Target, a protein annotated simply as a toxin: MIFEYDPAQSAANLEKHGIDFEAAQALWADELALEIPARTTDEPRFLVIGKIGDRHWAAVITYRGAAVRIISVRRARDQEIAYYESL
Starting binder, a nanobody: DVQLVESGGGLVHPGGSLRLSCAASGRTSSIKTMGWFRQAPGKDREFVAAILFILGITYYADSVQGRFTISRDNDKNSVYLQMNSLKPEDTAVYYCAASRAPRVYPLESLVDYWGRGTQVTVSS

In silico complex, binder last:
Amino acid sequence: MIFEYDPAQSAANLEKHGIDFEAAQALWADELALEIPARTTDEPRFLVIGKIGDRHWAAVITYRGAAVRIISVRRARDQEIAYYESL
Amino acid sequence: DVQLVESGGGLVHPGGSLRLSCAASGRTSSIKTMGWFRQAPGKDREFVAAILFILGITYYADSVQGRFTISRDNDKNSVYLQMNSLKPEDTAVYYCAASRAPRVYPLESLVDYWGRGTQVTVSS
């Protein structure tokens, strides 16, 4: 898996949400991570809900060819966790 | 341990319609996503449509959005691709695909099972 991101956005995400986009790449080790379409204006975006350790995270991404571009990452909301756990 | 069998391909005039079917058999309980890819002569295989089982959420390639509809029959472990307003550029071998990953975006690396394909030809 190839990842892209804006380093400034990654640093801001660490400050705001407690995780940077390097650490967030571990979300793609979760074989059960749920990926659904997200709201979009221009390019298609997706929401990926999964676990890193015992915590659930939600990542907003877009695809650039085979690469994943990480846009934002936050703790998953209760409803998103419920969808993930219903798998 | 999972087998996918496509049907419904054929020859159709531009503007016509076809409905493809894919039946899954074997150990299907682990399948979370099914979909369709296609490959035209001399081109790379490309994504067409997917359906995520848990939520019934669908996703389509831009080139088929609004013309193709993917649907699922839970009771038979079958998915269908309704193809309307067919164009010559839709000519390809269409492959059914299934994945154990609950992801709607169609990375070929996430496909666990492939069908053998069915030919669709759109020609005058």

Residues are numbered sequentially along each chain, so the nanobody numbers do not follow antibody conventions. The structures and the outcomes below are all computed: nobody has measured affinity here, so every verdict on binding is a forecast.

The site on the target is largely nonpolar. Its centre is a strand running through Leu34, Glu35, Ile36 and Pro37, with Phe46, Val48 and Tyr63 on neighbouring strands. Around this lie Trp28 on a helix, the loop residues Leu32 and Ala33, and the two chain ends, Met1 and Leu87. Glu35 brings a negative charge into the middle of this greasy surface.

The starting nanobody reaches the site with two loops. From CDR2, Leu52 touches the target's Leu34, Ile54 touches Ser86 and Leu87, Leu55 touches Tyr83, Ile57 touches Ile36 and Pro37, and Tyr59 touches Phe46. From CDR3, Pro102, Arg103, Val104, Tyr105 and Leu107 cover the strand and its surroundings. Pro102 and Val104 also form backbone-to-backbone hydrogen bonds with Glu35. In each round, replacements are made in the parent sequence, which is the best design so far.

Round 1 makes one replacement, arginine 103 to phenylalanine. In the parent sequence, Arg103 lies against the target's Glu35, positive charge near negative. The variant is a far poorer predicted binder, and the parent sequence stays. The model finds no placement of Phe103 that can be trusted. A likely reason is that, in this sequence, an uncharged ring is a poor exchange for a charge that suits Glu35.

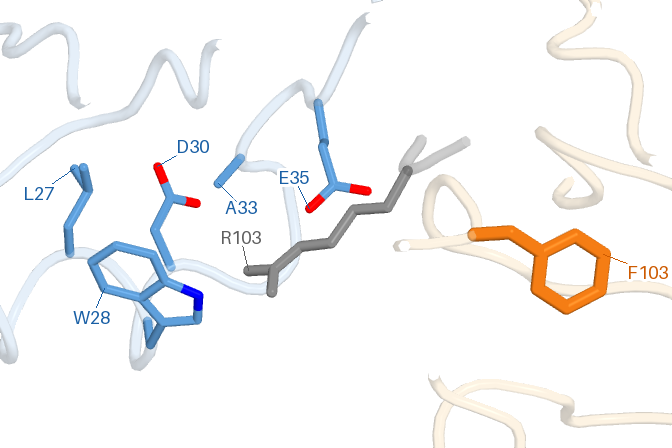
Arginine 103 to phenylalanine, laid onto the earlier design's pose, near target residues Trp28, Ala33 and Glu35; the old side chain is gray, the new one orange and the target's residues blue. In every panel, a dashed line is a polar contact in that particular model; the text goes by what most predictions agree on, which may be fewer bonds.

Round 2 pairs tyrosine 105 to isoleucine with leucine 107 to glycine. Tyr105 touches the target's Phe46 and Tyr63 and hydrogen-bonds to Glu35 through its backbone, while Leu107 covers Met1 and Tyr63. Computed binding goes down by a large margin, so the parent sequence is kept. Ile105 keeps only marginal contact with Glu35 and Tyr63, and Gly107 has no lasting contact, although Pro102 now reaches Ala33. Lost nonpolar surface probably contributes, but the two replacements cannot be separated.

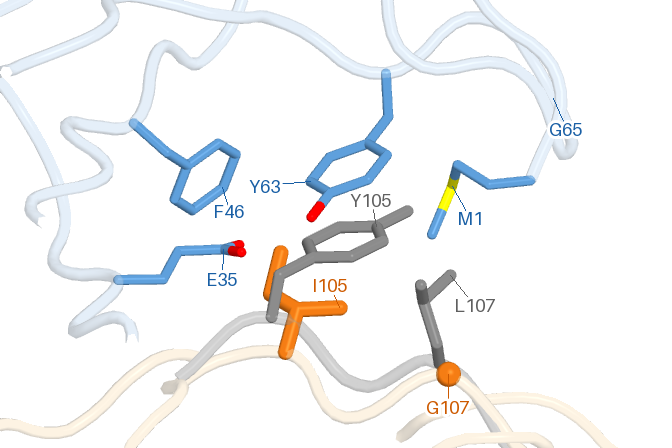
Tyrosine 105 to isoleucine and leucine 107 to glycine, near target residues Met1, Glu35, Phe46 and Tyr63.

Round 3 returns to position 103 with arginine 103 to leucine. The residue being replaced is again the one beside the target's Glu35. The variant is far inferior by the computed score, and the parent sequence stands. As with phenylalanine, no reliable placement emerges. Leucine is also uncharged and nonpolar, which fits the idea that Glu35 is left without a suitable partner here.

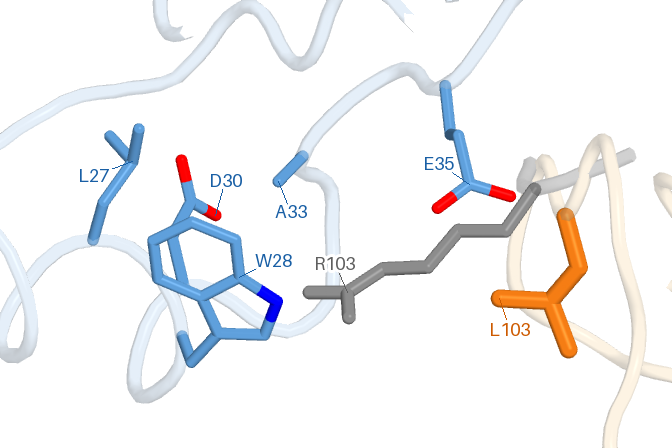
Arginine 103 to leucine, laid onto the earlier design's pose, near target residues Trp28, Ala33 and Glu35.

Round 4 moves to CDR2, with isoleucine 57 to leucine and tyrosine 59 to proline. Ile57 touches the target's Ile36 and Pro37, and Tyr59 touches Phe46. The result is a much poorer predicted binder, and the parent sequence is unchanged. Neither new residue can be placed with confidence. Proline removes an aromatic ring and stiffens the chain, so it is the more drastic change on chemical grounds, but the pair was not tested apart.

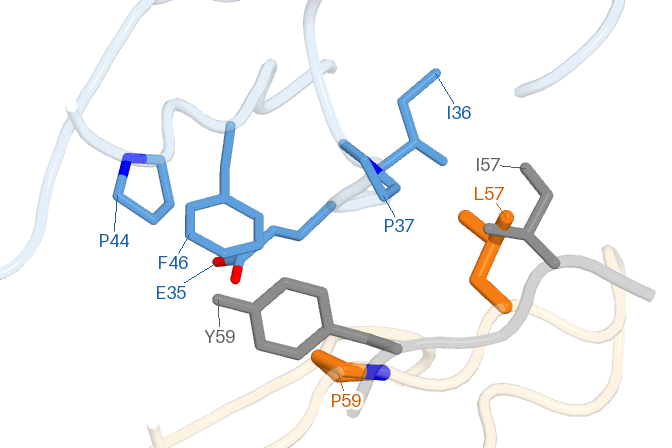
Isoleucine 57 to leucine and tyrosine 59 to proline, near target residues Ile36, Pro37 and Phe46.

Round 5 combines arginine 103 to lysine with leucine 107 to phenylalanine. The first keeps the positive charge beside the target's Glu35; the second puts a ring where Leu107 meets Met1 and Tyr63. By the computed score the variant is far inferior, and the parent sequence remains. Lys103 still touches Glu35, and its side chain hydrogen-bonds to the backbone of Ala33. Phe107, however, makes no stable contact, and Val104 loses its backbone pairing with Glu35 and its contact with Ile36. Keeping the charge is evidently not enough to rescue this pair, perhaps because the bulkier ring fits poorly at 107.

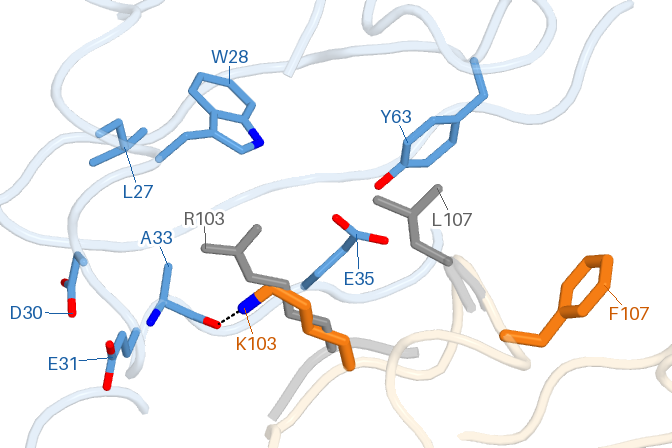
Arginine 103 to lysine and leucine 107 to phenylalanine, near target residues Ala33, Glu35 and Tyr63.

Round 6 joins alanine 101 to arginine with arginine 103 to serine. Ala101 only grazes the target's Glu31, and Arg103 sits against Glu35. Computed binding is about level with the parent sequence, which is therefore retained. Arg101 now lies against Glu31, and the side chain of Ser103 hydrogen-bonds to Glu35. Tyr59 gains Pro37, while Tyr105 loses its backbone hydrogen bond to Glu35. Plausibly, the small polar serine satisfies Glu35 in a way that phenylalanine and leucine did not, with the new charge at 101 helping.

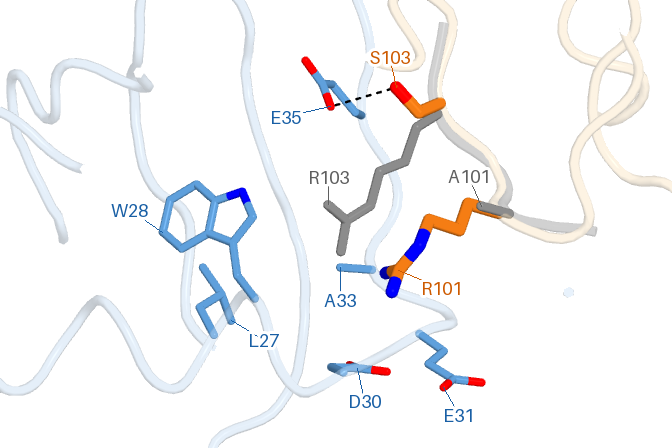
Alanine 101 to arginine and arginine 103 to serine, near target residues Glu31, Ala33 and Glu35.

Round 7 takes isoleucine 54 to tyrosine together with proline 102 to isoleucine. Ile54 touches the target's Ser86 and Leu87; Pro102 touches Leu32, Leu34 and Leu87 and pairs with the backbone of Glu35. The variant proves a far poorer predicted binder, leaving the parent sequence in place. Tyr54 keeps Leu87 but loses Ser86, Ile102 keeps the backbone pairing but loses Leu32, and Leu52 comes away from Leu34. These small losses may add up, though they hardly account for so large a drop.

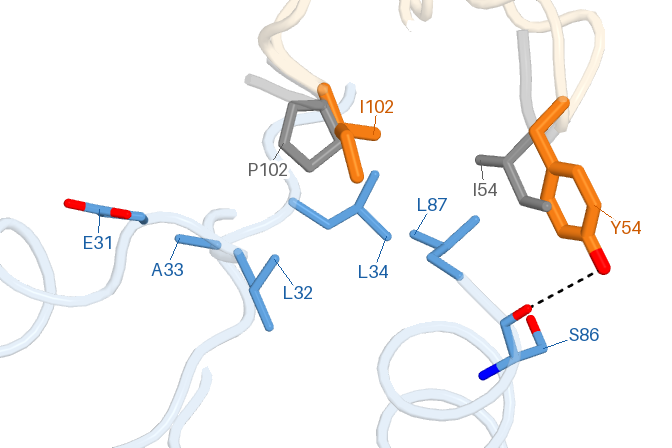
Isoleucine 54 to tyrosine and proline 102 to isoleucine, near target residues Leu32, Leu34, Ser86 and Leu87.

Round 8 tests valine 104 to isoleucine. Val104 sits over the target's Ile36, Pro37 and Phe46 while its backbone pairs with Glu35. This variant is a better predicted binder and becomes the parent sequence. Ile104 keeps every one of those contacts and adds one with Glu35 itself. The simplest inference is that a slightly larger nonpolar side chain covers more of a nonpolar patch.

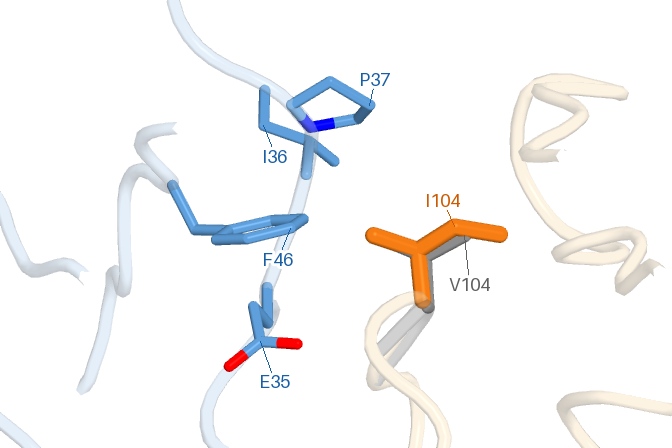
Valine 104 to isoleucine, near target residues Glu35, Ile36, Pro37 and Phe46.

Round 9 makes three replacements: proline 102 to tyrosine, arginine 103 to phenylalanine and aspartate 112 to alanine. Pro102 has the contacts described above, Arg103 touches the target's Glu35 and now also hydrogen-bonds through its side chain to the backbone of Asp30, and Asp112 has no lasting contact. Computed binding goes up, and the triple variant is the new parent sequence. Tyr102 holds all the contacts of Pro102. Phe103 lies against Trp28, Ala33 and Glu35, and Leu55 trades Tyr83 for Leu34. The ring at 103 probably gains from its aromatic and nonpolar neighbours, yet the same replacement failed alone in round 1, so its value seems to depend on the surrounding sequence.

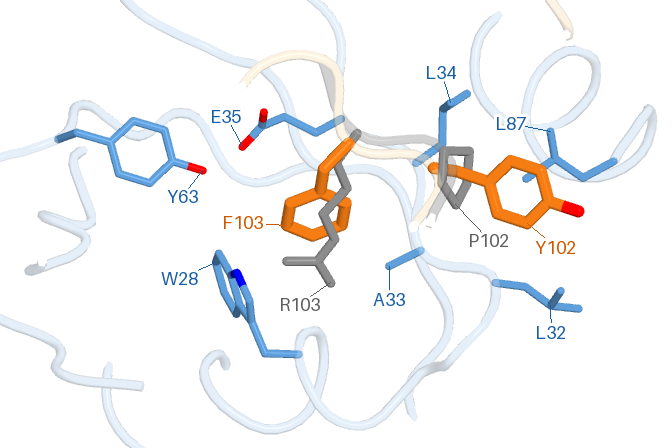
Proline 102 to tyrosine and arginine 103 to phenylalanine, near target residues Trp28, Leu32, Ala33, Glu35 and Leu87.

Round 10 pairs lysine 32 to glutamine, in CDR1, with alanine 101 to leucine. Neither original residue has a lasting contact with the target. Even so, the variant is far inferior by the computed score, and the parent sequence holds. Neither new side chain can be placed reliably, and the contacts offer no explanation.

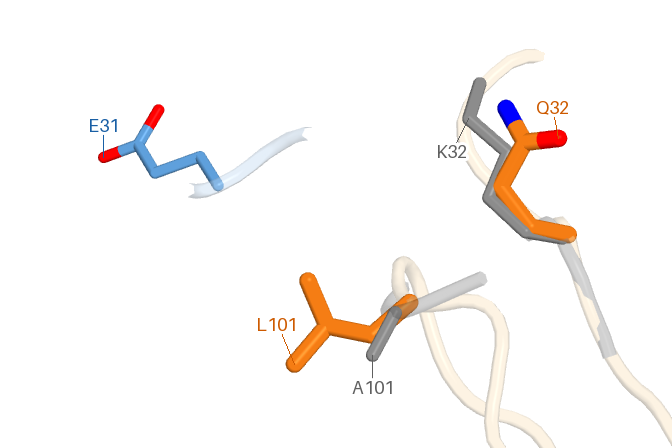
Lysine 32 to glutamine and alanine 101 to leucine, laid onto the earlier design's pose, near target residue Glu31.

Round 11 isolates alanine 101 to leucine in the same parent sequence. Here the variant scores about the same, so nothing is carried forward. Leu101 just brushes the target's Glu31, and Leu110 picks up Met1. A nonpolar side chain has little to offer an acidic one, which may be why nothing is gained. The comparison also places the loss in round 10 on the glutamine at 32, or on its combination with Leu101.

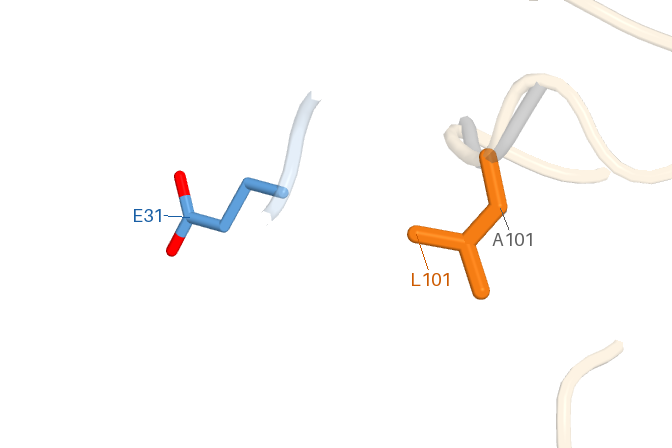
Alanine 101 to leucine, near target residue Glu31.

Round 12 tries leucine 110 to asparagine. Leu110 has no steady contact with the target in the parent sequence. Computed binding nonetheless goes down sharply, and the parent sequence stays. No dependable placement of Asn110 results. Possibly the nonpolar leucine helps to hold CDR3 in shape and a polar side chain cannot, but the contacts do not show this.

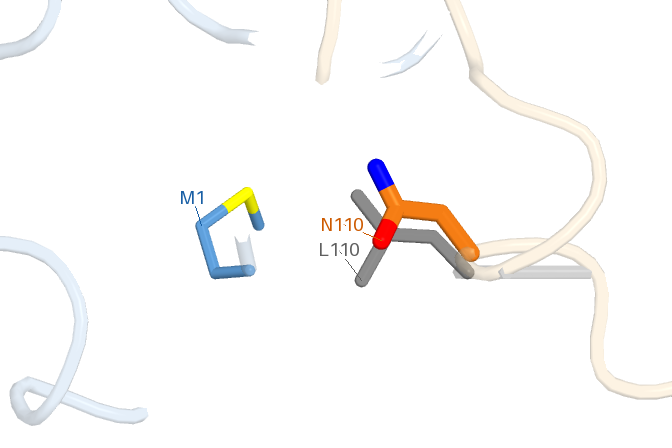
Leucine 110 to asparagine, laid onto the earlier design's pose, near target residue Met1.

Round 13 combines threonine 58 to tryptophan with proline 106 to leucine. Thr58 only grazes the target's Pro37, and Pro106 has no lasting contact. The variant is superior by the computed score and becomes the parent sequence. Its contacts say little about why: Trp58 still only skims Pro37, Leu106 touches nothing steadily, and Ile57 even loses Pro37. The gain belongs to the pair, its cause unexplained.

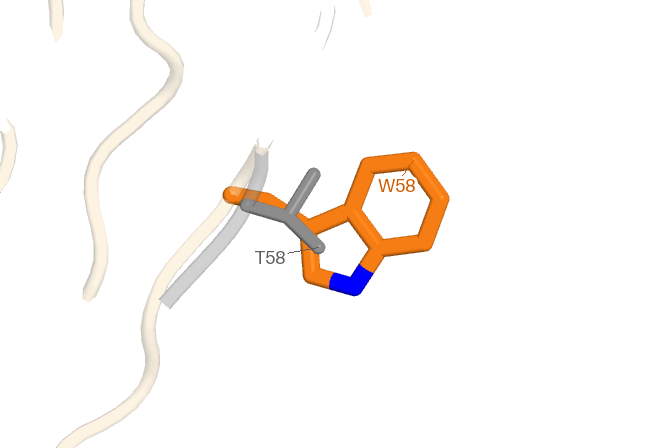
Threonine 58 to tryptophan, with no target residue close enough to be drawn.

Round 14 brings tyrosine 102 to serine, phenylalanine 103 to tyrosine and leucine 107 to phenylalanine. Tyr102 covers the target's Leu32, Leu34 and Leu87; Phe103 lies against Trp28, Ala33, Glu35 and Val48; Leu107 touches Met1, Tyr63 and Ala66. The outcome is a far poorer predicted binder, and the parent sequence is kept. Ser102 retains Leu34 and the backbone pairing with Glu35, Tyr103 loses Trp28 and Val48, and Phe107 keeps only Tyr63. Less nonpolar contact is the likely common thread, with no way to divide the blame.

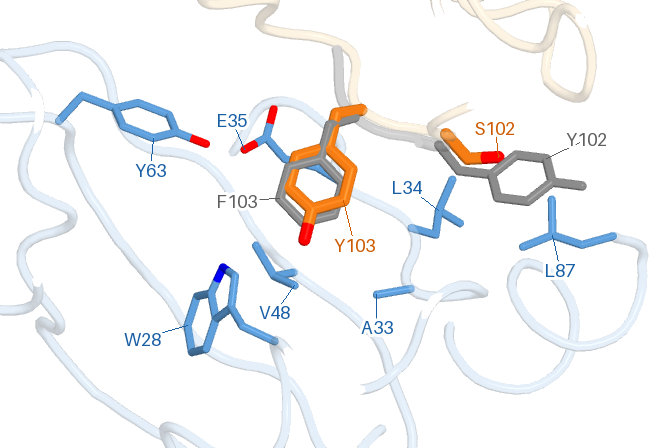
Tyrosine 102 to serine and phenylalanine 103 to tyrosine, near target residues Trp28, Leu34, Val48 and Leu87.

Round 15 changes tyrosine 102 to arginine, at the position over Leu32, Leu34 and Leu87 of the target. Computed binding hardly moves, and the parent sequence is retained. Arg102 preserves all the old contacts and adds a side-chain hydrogen bond to the backbone of Leu32, while Leu55 gains Tyr83 and Leu87. Arginine's long side chain can evidently stand in for the ring, but the extra contacts bring no predicted advantage.

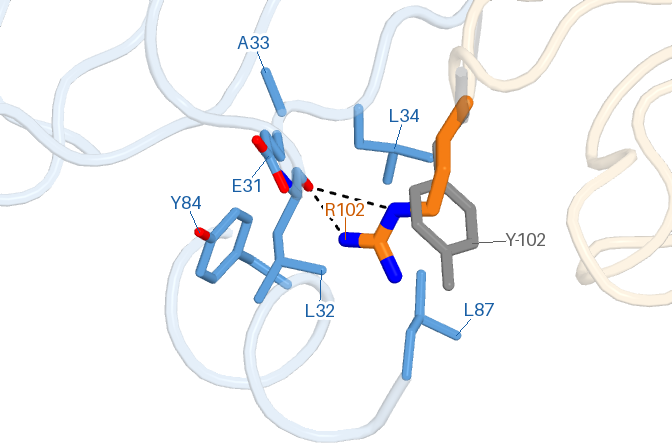
Tyrosine 102 to arginine, near target residues Leu32, Leu34 and Leu87.

Round 16 replaces tyrosine 105 with leucine. Tyr105 touches the target's Phe46 and Tyr63, and its backbone hydrogen-bonds to Glu35. The variant is far inferior by the computed score, so the parent sequence stands. Yet Leu105 shows the same listed contacts. What has gone is the aromatic ring with its hydroxyl, and that loss is the probable cause, even though the contacts do not reveal it.

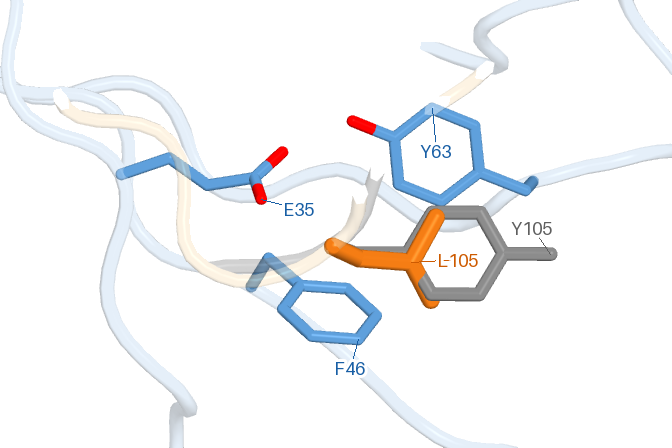
Tyrosine 105 to leucine, near target residues Glu35, Phe46 and Tyr63.

The best design overall is the one from round 13, predicted to bind far better than the starting nanobody. It carries tryptophan 58, tyrosine 102, phenylalanine 103, isoleucine 104, leucine 106 and alanine 112.

Final binder: DVQLVESGGGLVHPGGSLRLSCAASGRTSSIKTMGWFRQAPGKDREFVAAILFILGIWYYADSVQGRFTISRDNDKNSVYLQMNSLKPEDTAVYYCAASRAYFIYLLESLVAYWGRGTQVTVSS

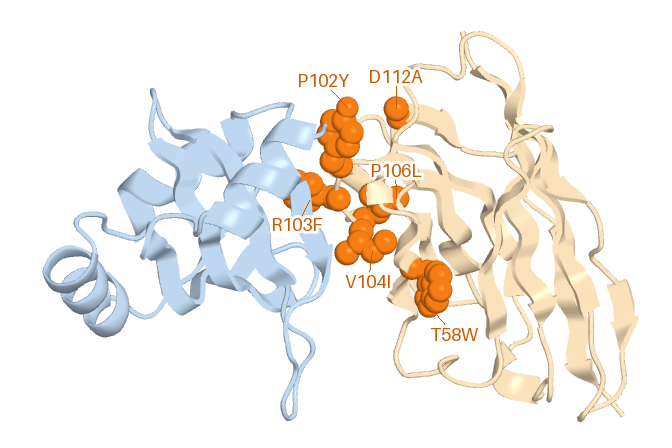
The whole final complex, with the target pale blue, the binder pale orange, and the side chains that differ from the start shown as orange spheres.

What this target wants, as far as the predictions go, is a CDR3 that lies along the strand around Glu35 and covers its nonpolar neighbours. Position 104 favors a branched nonpolar side chain, isoleucine over valine, against Ile36, Pro37 and Phe46. Position 105 favors tyrosine: leucine alone is much worse, and isoleucine fared badly in a pair. Position 102 accepts a large side chain, tyrosine or arginine, over Leu32, Leu34 and Leu87. Position 103 depends on its context: arginine suits the original sequence, while phenylalanine, beside Trp28 and Ala33, appears only in the improved combination. At 107 leucine is the safe choice, since glycine and phenylalanine appeared only in variants that did much worse, though always with other changes.

In CDR2, the predictions favor keeping Ile54, Ile57 and Tyr59 as nonpolar and aromatic cover, though the evidence comes only from paired replacements. Residues away from the target matter too. Asparagine at 110 is best avoided, and so, probably, is glutamine at 32. Position 101 is tolerant but has offered no gain.